The target is the bacterial polynucleotide kinase (PNKP) phosphatase domain-containing protein.

Target sequence: MSNDKQKAIIVDLDGTLCDSSHRKHFVETDGKKDWNKFYDGMVDDPINQWCYDIISTVGYYIIFVTGRPSKYRKMTHDWLKKHTIYDSSNSILLMRPNENFEKDSIIKERLYKEEIKPRFDIQFCIDDRKQVVDMWRSNGLVCLQCAEGNF

Starting minibinder sequence: SEDEAETAELIQDAKNLLRSIAALDEPTEETDEMAKIALSLLQALKAGKVSTKAQRARVRAELDAMVRKLDQ

A model of the two together, with the target as the first chain:
């Protein structure tokens, strides 16, 4: 009987690995937001090189966890394959279920408890949003917060 | 039809509002309540329970009011 879990890291996408700044105006303007245009613009995201340098160097299995709805799985998967070493042997992508409008911290914690914690020994997380960083830390995980989390 | 197009627009607007509330870094009891109302409206729209022009206008007004509250 082995008690060893595979060592892995948790990595957020928007605002962490993916530079979403060019599309934030669709959801940060006053009045009616346009989340479809915000998400559709992900195909043009630059990679945040500082983040990729970390995750590609440490050599752990990578669990990408995003609040993006799963209908954007193909677009997200294609971006990861184009810009990173992403492959089924070294990474998985976990996403918000379509039509689930819960807060990011609730969704990501459910994914952690149900899909990640039973199978992986998490070395650290990278995320930018305070509510999510606080959630990772409340679960006993080391989390590197890469941006101010109060916006 | 025009009725179907308007209902689809309301569904899309309700989803956008819900996504915006879900994205808040600092949710409040007020924004939590708005999310419950918006979800109820979305479910009613999808179930065909918003079937008249007057009912659609009322849903439009409620969604627009919540959008304005988020801008504050």
């Amino acid at each position: 009987m082995s008690n060893d879990k595979q060592k892995a890291i948790i990595v957020d996408l928007d605002g962490t690995l993916c530079d979403s700044s060019h599309r934030k105006h669709f959801v940060e303007t006053d009045g009616k937001k346009d989340w479809n245009k915000f998400y559709d613009g992900m195909v043009d995201d630059p990679i945040n090189q500082w983040c990729y340098d970390i995750i590609s160097t440490v050599g752990y299995y990578i669990i990408f966890v995003t609040g993006r709805p799963s209908k954007y799985r193909k677009m997200t998967h294609d971006w990861l394959k184009k810009h990173t070493i992403y492959d089924s042997s070294n990474s998985i992508l976990l996403m918000r279920p379509n039509e689930n409008f819960e807060k990011d911290s609730i969704i990501k914690e459910r994914l952690y408890k149900e899909e990640i914690k039973p199978r992986f020994d998490i070395q650290f997380c990278i995320d930018d949003r305070k509510q999510v960083v606080d959630m990772w830390r409340s679960n006993g995980l080391v989390c590197l917060q890469c941006a101010e989390g109060n916006f | 039809s025009e009725d179907e197009a308007e209902t689809a627009e309301l569904i899309q607007d309700a989803k956008n509002l819900l996504r915006s509330i879900a994205a808040l870094d600092e949710p409040t009891e007020e924004t939590d309540e708005m999310a419950k109302i918006a979800l109820s409206l979305l479910q009613a729209l999808k179930a065909g329970k918003v079937s008249t022009k007057a009912q659609r206008a009322r849903v439009r007004a409620e969604l627009d009011a919540m959008v304005r509250k988020l801008d504050q």

All structures here were modeled, and every effect on binding is a prediction drawn from them, not a measurement.

## Design 1: R19L+L24I+L42D+D71N

In the starting binder, the initial reference, Arg19 lay against target Trp35, Leu42 lay against Phe101, and the Leu24 backbone hydrogen-bonded to Gln131. Binder Asp71 formed a salt bridge with target Lys33. The combination was predicted to bind worse. Leu19 added contact with Phe101, but Asn71 lost the salt bridge, and Asp42 left Phe101 and sat near the like-charged Glu99. Either loss may have contributed.

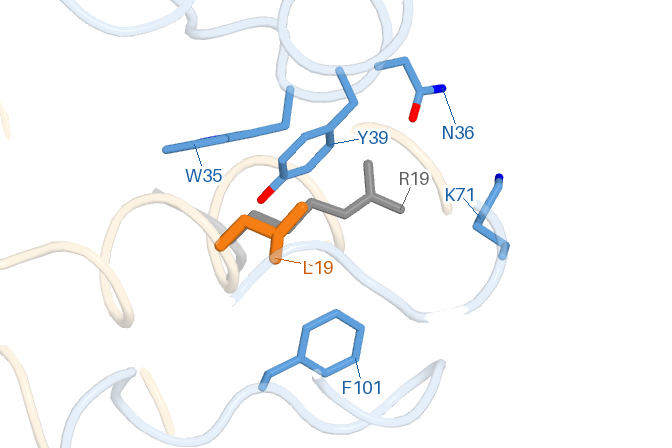
R19L near target Trp35, Tyr39 and Phe101, with the old side chain gray, the new one orange and target residues blue. Each close-up shows one of several predicted models, with close polar atoms joined by dashes; the text goes by what most predictions agree on, which may be fewer bonds.

## Design 2: L18I+R19W+K46Q+V67A

Binder Leu18 and Arg19 touched the target's aromatic Phe101 and Trp35, respectively. Lys46 paired with target Glu99, and Val67 rested on Gly31. Predicted binding was far worse. The complex could not be modeled reliably, so no contacts were available to single out an edit.

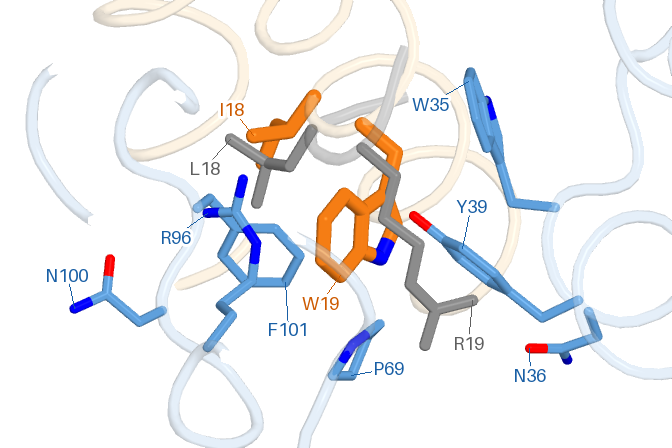
R19W and L18I near target Trp35, Tyr39, Arg96 and Phe101.

## Design 3: R19M

Methionine alone replaced Arg19, on the binder's first helix, where it had touched target Trp35. This design was predicted to bind better and became the reference. Met19 kept Trp35 and also reached Tyr39, Arg96 and Phe101. Its flexible, unbranched, nonpolar chain probably fitted among the aromatic rings without bringing a positive charge toward Arg96.

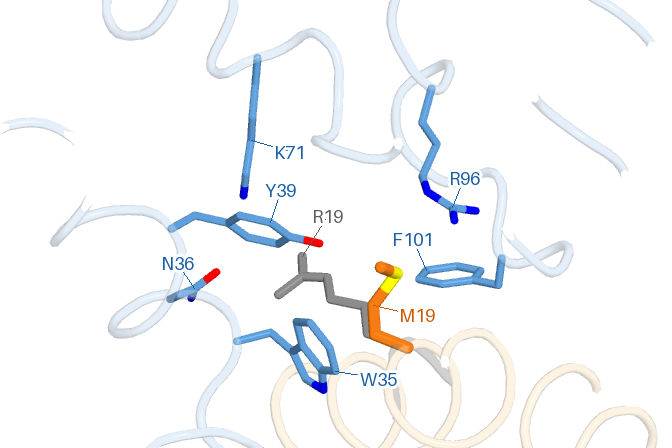
R19M among target Trp35, Tyr39, Arg96 and Phe101.

## Design 4: K15H+L18I+D25E+K46I

Binder Lys15 and Lys46 formed salt bridges with target Glu99, Lys15 and Leu18 touched Phe101, and Asp25 paired with Arg129. The design was predicted to bind far worse, and no dependable binding arrangement emerged. Removing both lysine partners of Glu99 may have mattered, as may L18I, which design 2 shared, but neither was isolated.

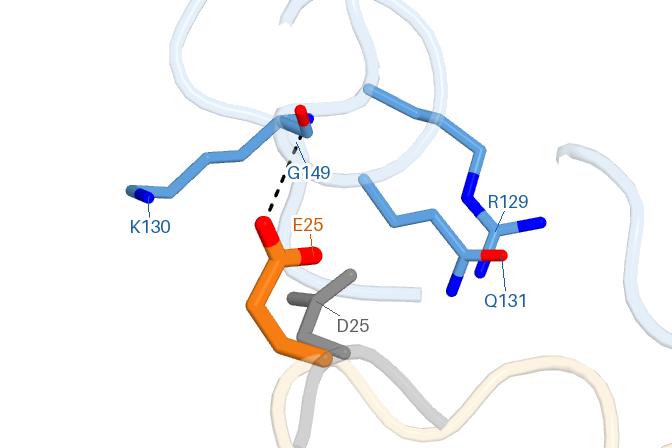
D25E near target Arg129, Lys130 and Gln131.

## Design 5: Q12L

Gln12, on the binder's first helix, hydrogen-bonded to target Asn36 before leucine replaced it. The prediction was essentially unchanged, and the reference stood. Leu12 only grazed Asn36, suggesting that the hydrogen bond had contributed little.

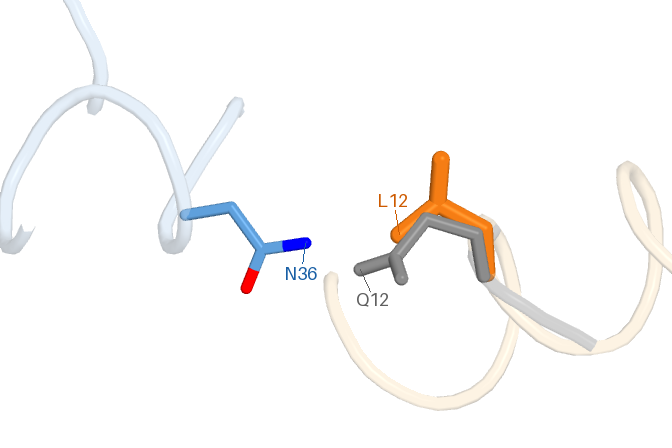
Q12L beside target Asn36.

## Design 6: L18A

This edit shortened binder Leu18, which lay against target Phe101, to alanine. Predicted binding stayed about the same, and Leu18 was retained. Ala18 still touched the ring, and binder Leu39 gained contact with it, perhaps making up for the lost bulk.

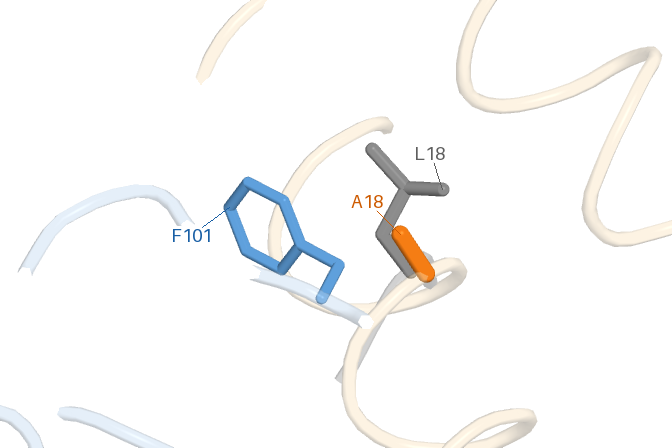
L18A beside target Phe101.

## Design 7: N16D+L39K+K46E+D64E

Binder Asn16 hydrogen-bonded to the backbone of target Lys33 and Trp35, and Lys46 paired with Glu99. Leu39 and Asp64 only brushed target Phe101 and Lys32, respectively. Together the edits were predicted to bind better, and all were carried into the new reference.

Asp16 kept the bonds to Trp35, while Lys39 and Glu64 made no lasting target contact. Elsewhere, binder Glu9 gained a salt bridge with target Lys32, and binder Arg60 no longer sat near that like charge. Added negative charge may have suited this lysine-bearing loop, though no edit could be credited alone. The gain came even though Glu46 now faced the negative Glu99.

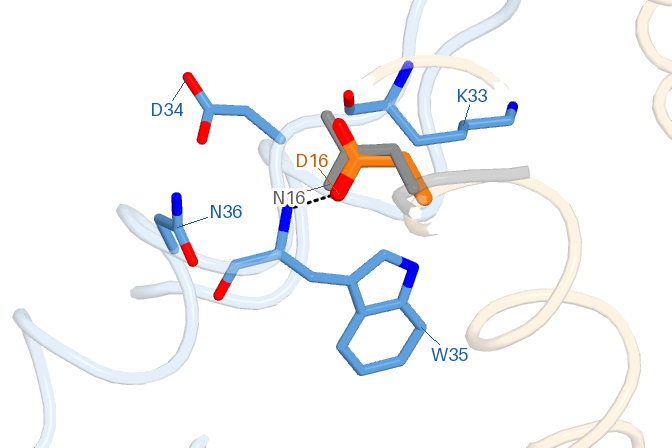
N16D near target Lys33, Asp34, Trp35 and Asn36.

## Design 8: D71R

Asp71, at the end of the binder's third helix, paired with target Lys33, hydrogen-bonded to the Gly31 backbone and lay close to the like-charged Asp30. With arginine there, the design was predicted to bind far worse. Arg71 bonded to the Asp30 backbone but lost the Lys33 and Gly31 interactions, and the bridge from binder Glu9 to Lys32 also disappeared. A positive charge seemed poorly suited to the loop's adjacent lysines, despite the nearby Asp30.

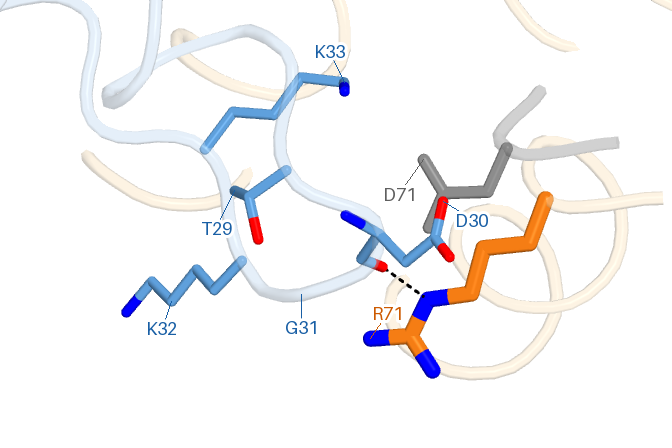
D71R at the target loop from Thr29 to Lys33.

## Design 9: M19Q+D71Y

Glutamine replaced binder Met19, which nestled against target Trp35, Arg96 and Phe101, and tyrosine replaced Asp71, the partner of target Lys33. The pair was predicted to bind far worse, with no trustworthy model of the complex. A polar amide among aromatic rings and the loss of the carboxylate were both plausible causes.

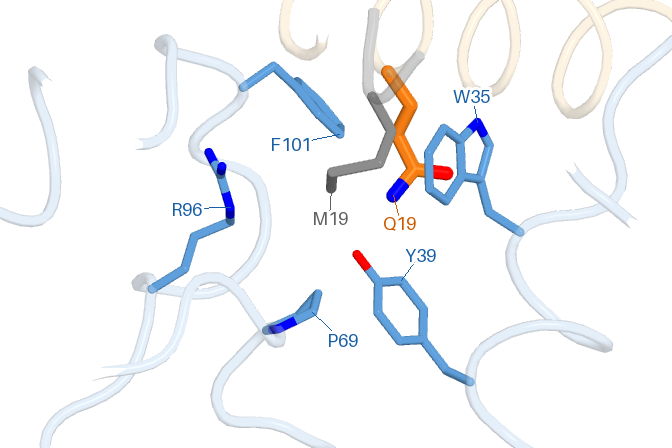
M19Q near target Trp35, Tyr39, Arg96 and Phe101.

## Design 10: A23T+D71H

Binder Ala23 touched target Trp35 and made a backbone hydrogen bond to Arg129, while Asp71 held Lys33. Predicted binding was worse than for the reference. Thr23 preserved the alanine's contacts. His71 bonded to the backbone of target Thr29 and Asp30 but formed no salt bridge, and binder Val67 came away from Gly31, making D71H the likelier cause.

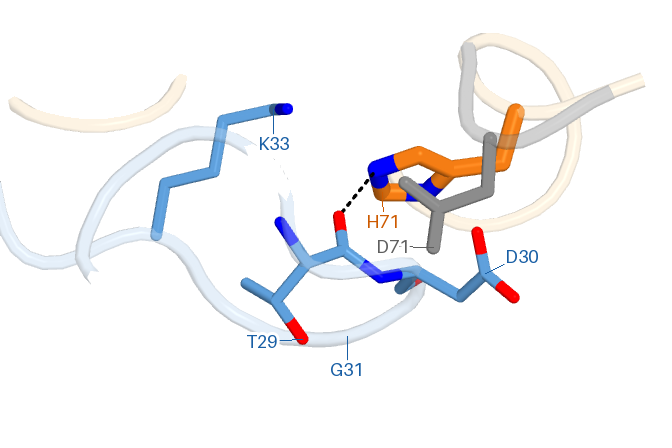
D71H near target Thr29, Asp30, Gly31 and Lys33.

## Design 11: V67I

Val67, on the binder's third helix, rested on target Gly31 and was enlarged to isoleucine. The edit made no clear difference to predicted binding and was not kept. Ile67 touched the same glycine, so its extra carbon apparently added little.

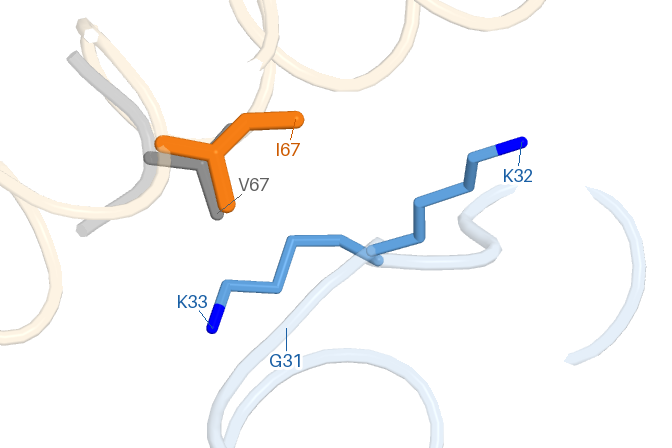
V67I near target Gly31, Lys32 and Lys33.

## Design 12: L18Q

Glutamine took the place of binder Leu18 against target Phe101. The result was predicted to bind worse. Gln18 still touched the ring, but binder Asp16 and Ala22 lost hydrogen bonds to the backbone of target Trp35 and Asp104, respectively. A polar group at this nonpolar contact may have unsettled the seating of the first helix.

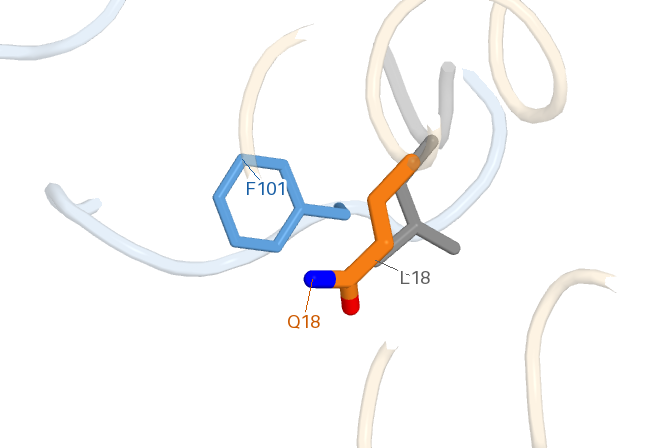
L18Q beside target Phe101.

## Design 13: L18H

The same binder leucine, the neighbor of target Phe101, was changed to histidine. This design was predicted to bind far worse and could not be placed reliably on the target. Given the alanine and glutamine results, the position appeared to tolerate lost volume more readily than polarity, especially in a rigid ring.

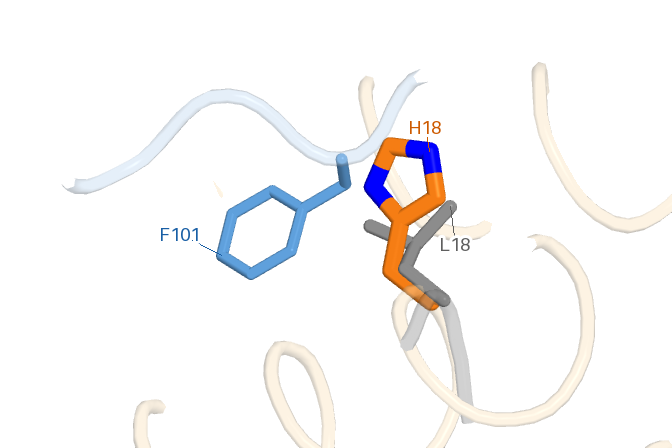
L18H beside target Phe101.

## Design 14: A23L+D32N

Binder Ala23 contacted target Trp35 and Arg129, and Asp32, on the second helix, formed a salt bridge with target Lys103. With both edits, binding was predicted to be worse. Asn32 made no persistent target contact. Leu23 reached target Asp104, while binder Ala22 lost its backbone hydrogen bond to that residue. Crowding by leucine, the missing salt bridge or both could have been responsible.

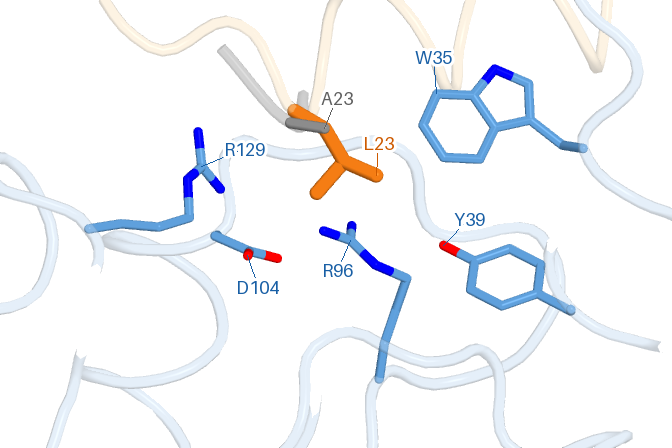
A23L near target Trp35, Asp104 and Arg129.

## Design 15: M19I+L24V+D32N+D71F

Binder Met19 lay among target Trp35, Arg96 and Phe101, and the Leu24 backbone bonded to Arg129 and Gln131. Asp32 and Asp71 paired with target Lys103 and Lys33, respectively. The design was predicted to bind far worse, and its placement was too uncertain to interpret. It removed both acidic partners and put a branched residue at 19, but the effects could not be separated.

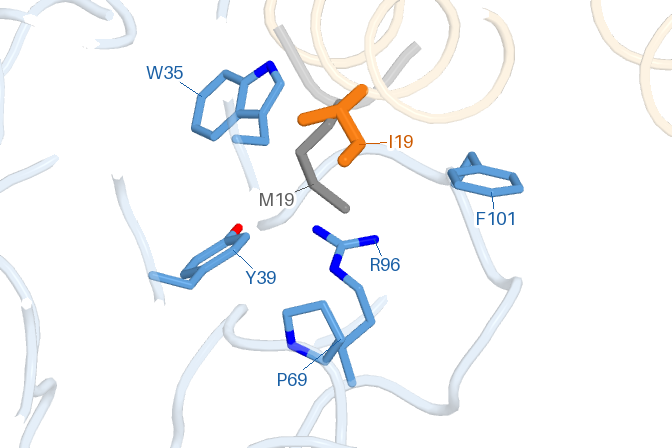
M19I near target Trp35, Tyr39, Arg96 and Phe101.

## Design 16: A23T+E46Q

Threonine again replaced binder Ala23 beside target Trp35 and Arg129, and glutamine replaced Glu46, which faced the like-charged target Glu99. This pair was predicted to bind better and became the reference. Thr23 kept the same contacts, and Gln46 only skimmed Glu99. Relief of charge repulsion was a likely explanation, though threonine may have contributed. The result also strengthened the case against His71 in design 10.

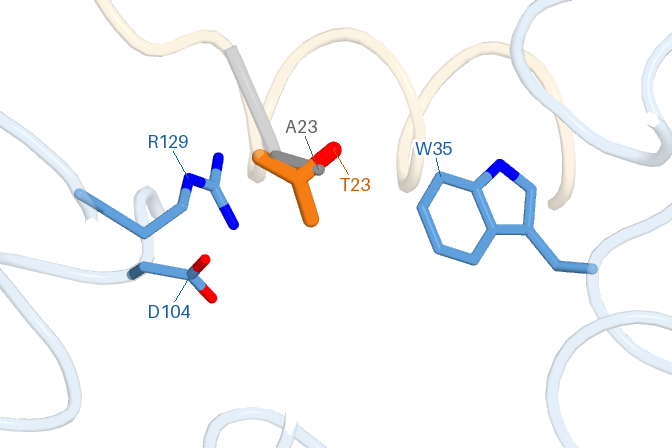
A23T near target Trp35, Asp104 and Arg129.

## Design 17: E9D

Binder Glu9, which formed a salt bridge with target Lys32, was shortened to aspartate. The design was predicted to bind about as well as the reference, and Glu9 stayed. Asp9 made no stable target contact, so that bridge seemed dispensable. A new hydrogen bond from binder Asp25 to the target Lys130 backbone may have offset its loss.

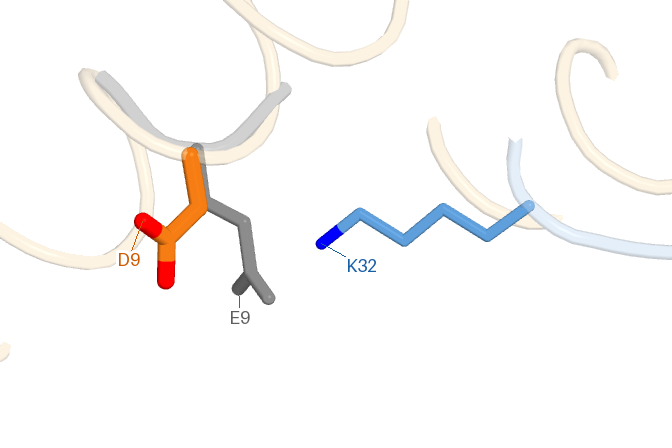
E9D near target Lys32.

## Design 18: D71Y

Tyrosine alone replaced binder Asp71, the partner of target Lys33 and the Gly31 backbone. Predicted binding was far worse. Tyr71 touched Asp30 and hydrogen-bonded to Lys33, but the salt bridge was gone, and binder Asp16 and Val67 also lost contacts with the target. A bulky neutral ring apparently could not stand in for a compact carboxylate.

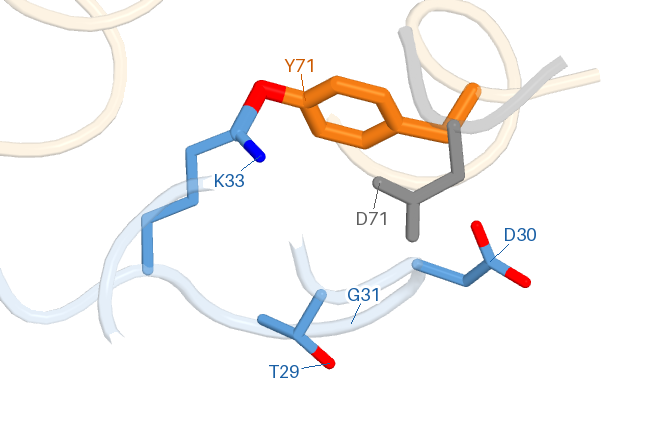
D71Y near target Asp30, Gly31 and Lys33.

## What the predictions favor

Design 16 was the best overall, carrying N16D+R19M+A23T+L39K+K46Q+D64E relative to the start. It was predicted to bind far better than the starting binder, with a confidently modeled interface.

Final sequence: SEDEAETAELIQDAKDLLMSIATLDEPTEETDEMAKIAKSLLQALQAGKVSTKAQRARVRAELEAMVRKLDQ

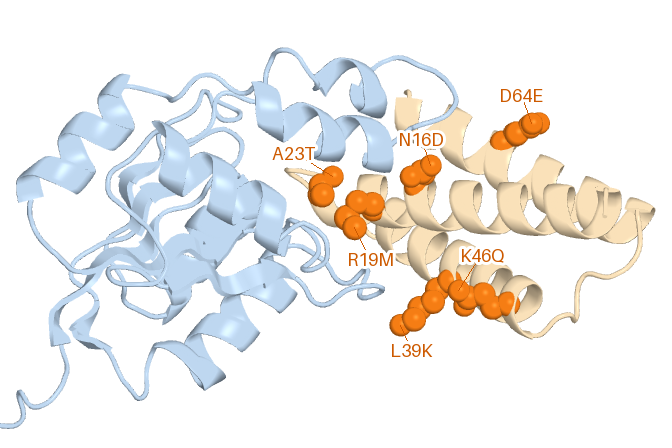
The final complex, with the target pale blue, the binder pale orange and side chains that differ from the start as orange spheres.

The predictions favored nonpolar binder residues against target Trp35 and Phe101. Methionine at 19 gave the only improvement traceable to a single edit; leucine, isoleucine, tryptophan and glutamine appeared there only in unsuccessful combinations. Position 18 accepted leucine or alanine but not glutamine or histidine. At 23, alanine or threonine fitted, while leucine remained doubtful.

Around this patch, the predictions favored acidic binder residues facing the target's positive charges. Asp71, opposite Lys33, was the clearest case: every design that replaced it was predicted to bind worse, and arginine or tyrosine alone was enough for a large loss. Binder Asp13, Asp25 and Asp32 paired with target Lys32, Arg129 and Lys103, respectively, and Asp16 lay against Lys33, although none was tested alone. Near target Glu99, the best design kept Lys15 and had a neutral residue at 46. Positions 9, 12 and 67 tolerated the substitutions tried.

The changes to avoid, on these predictions, were polar side chains at 18, loss of the carboxylate at 71 and, less certainly, bulk at 23 or acidic residues beside target Glu99.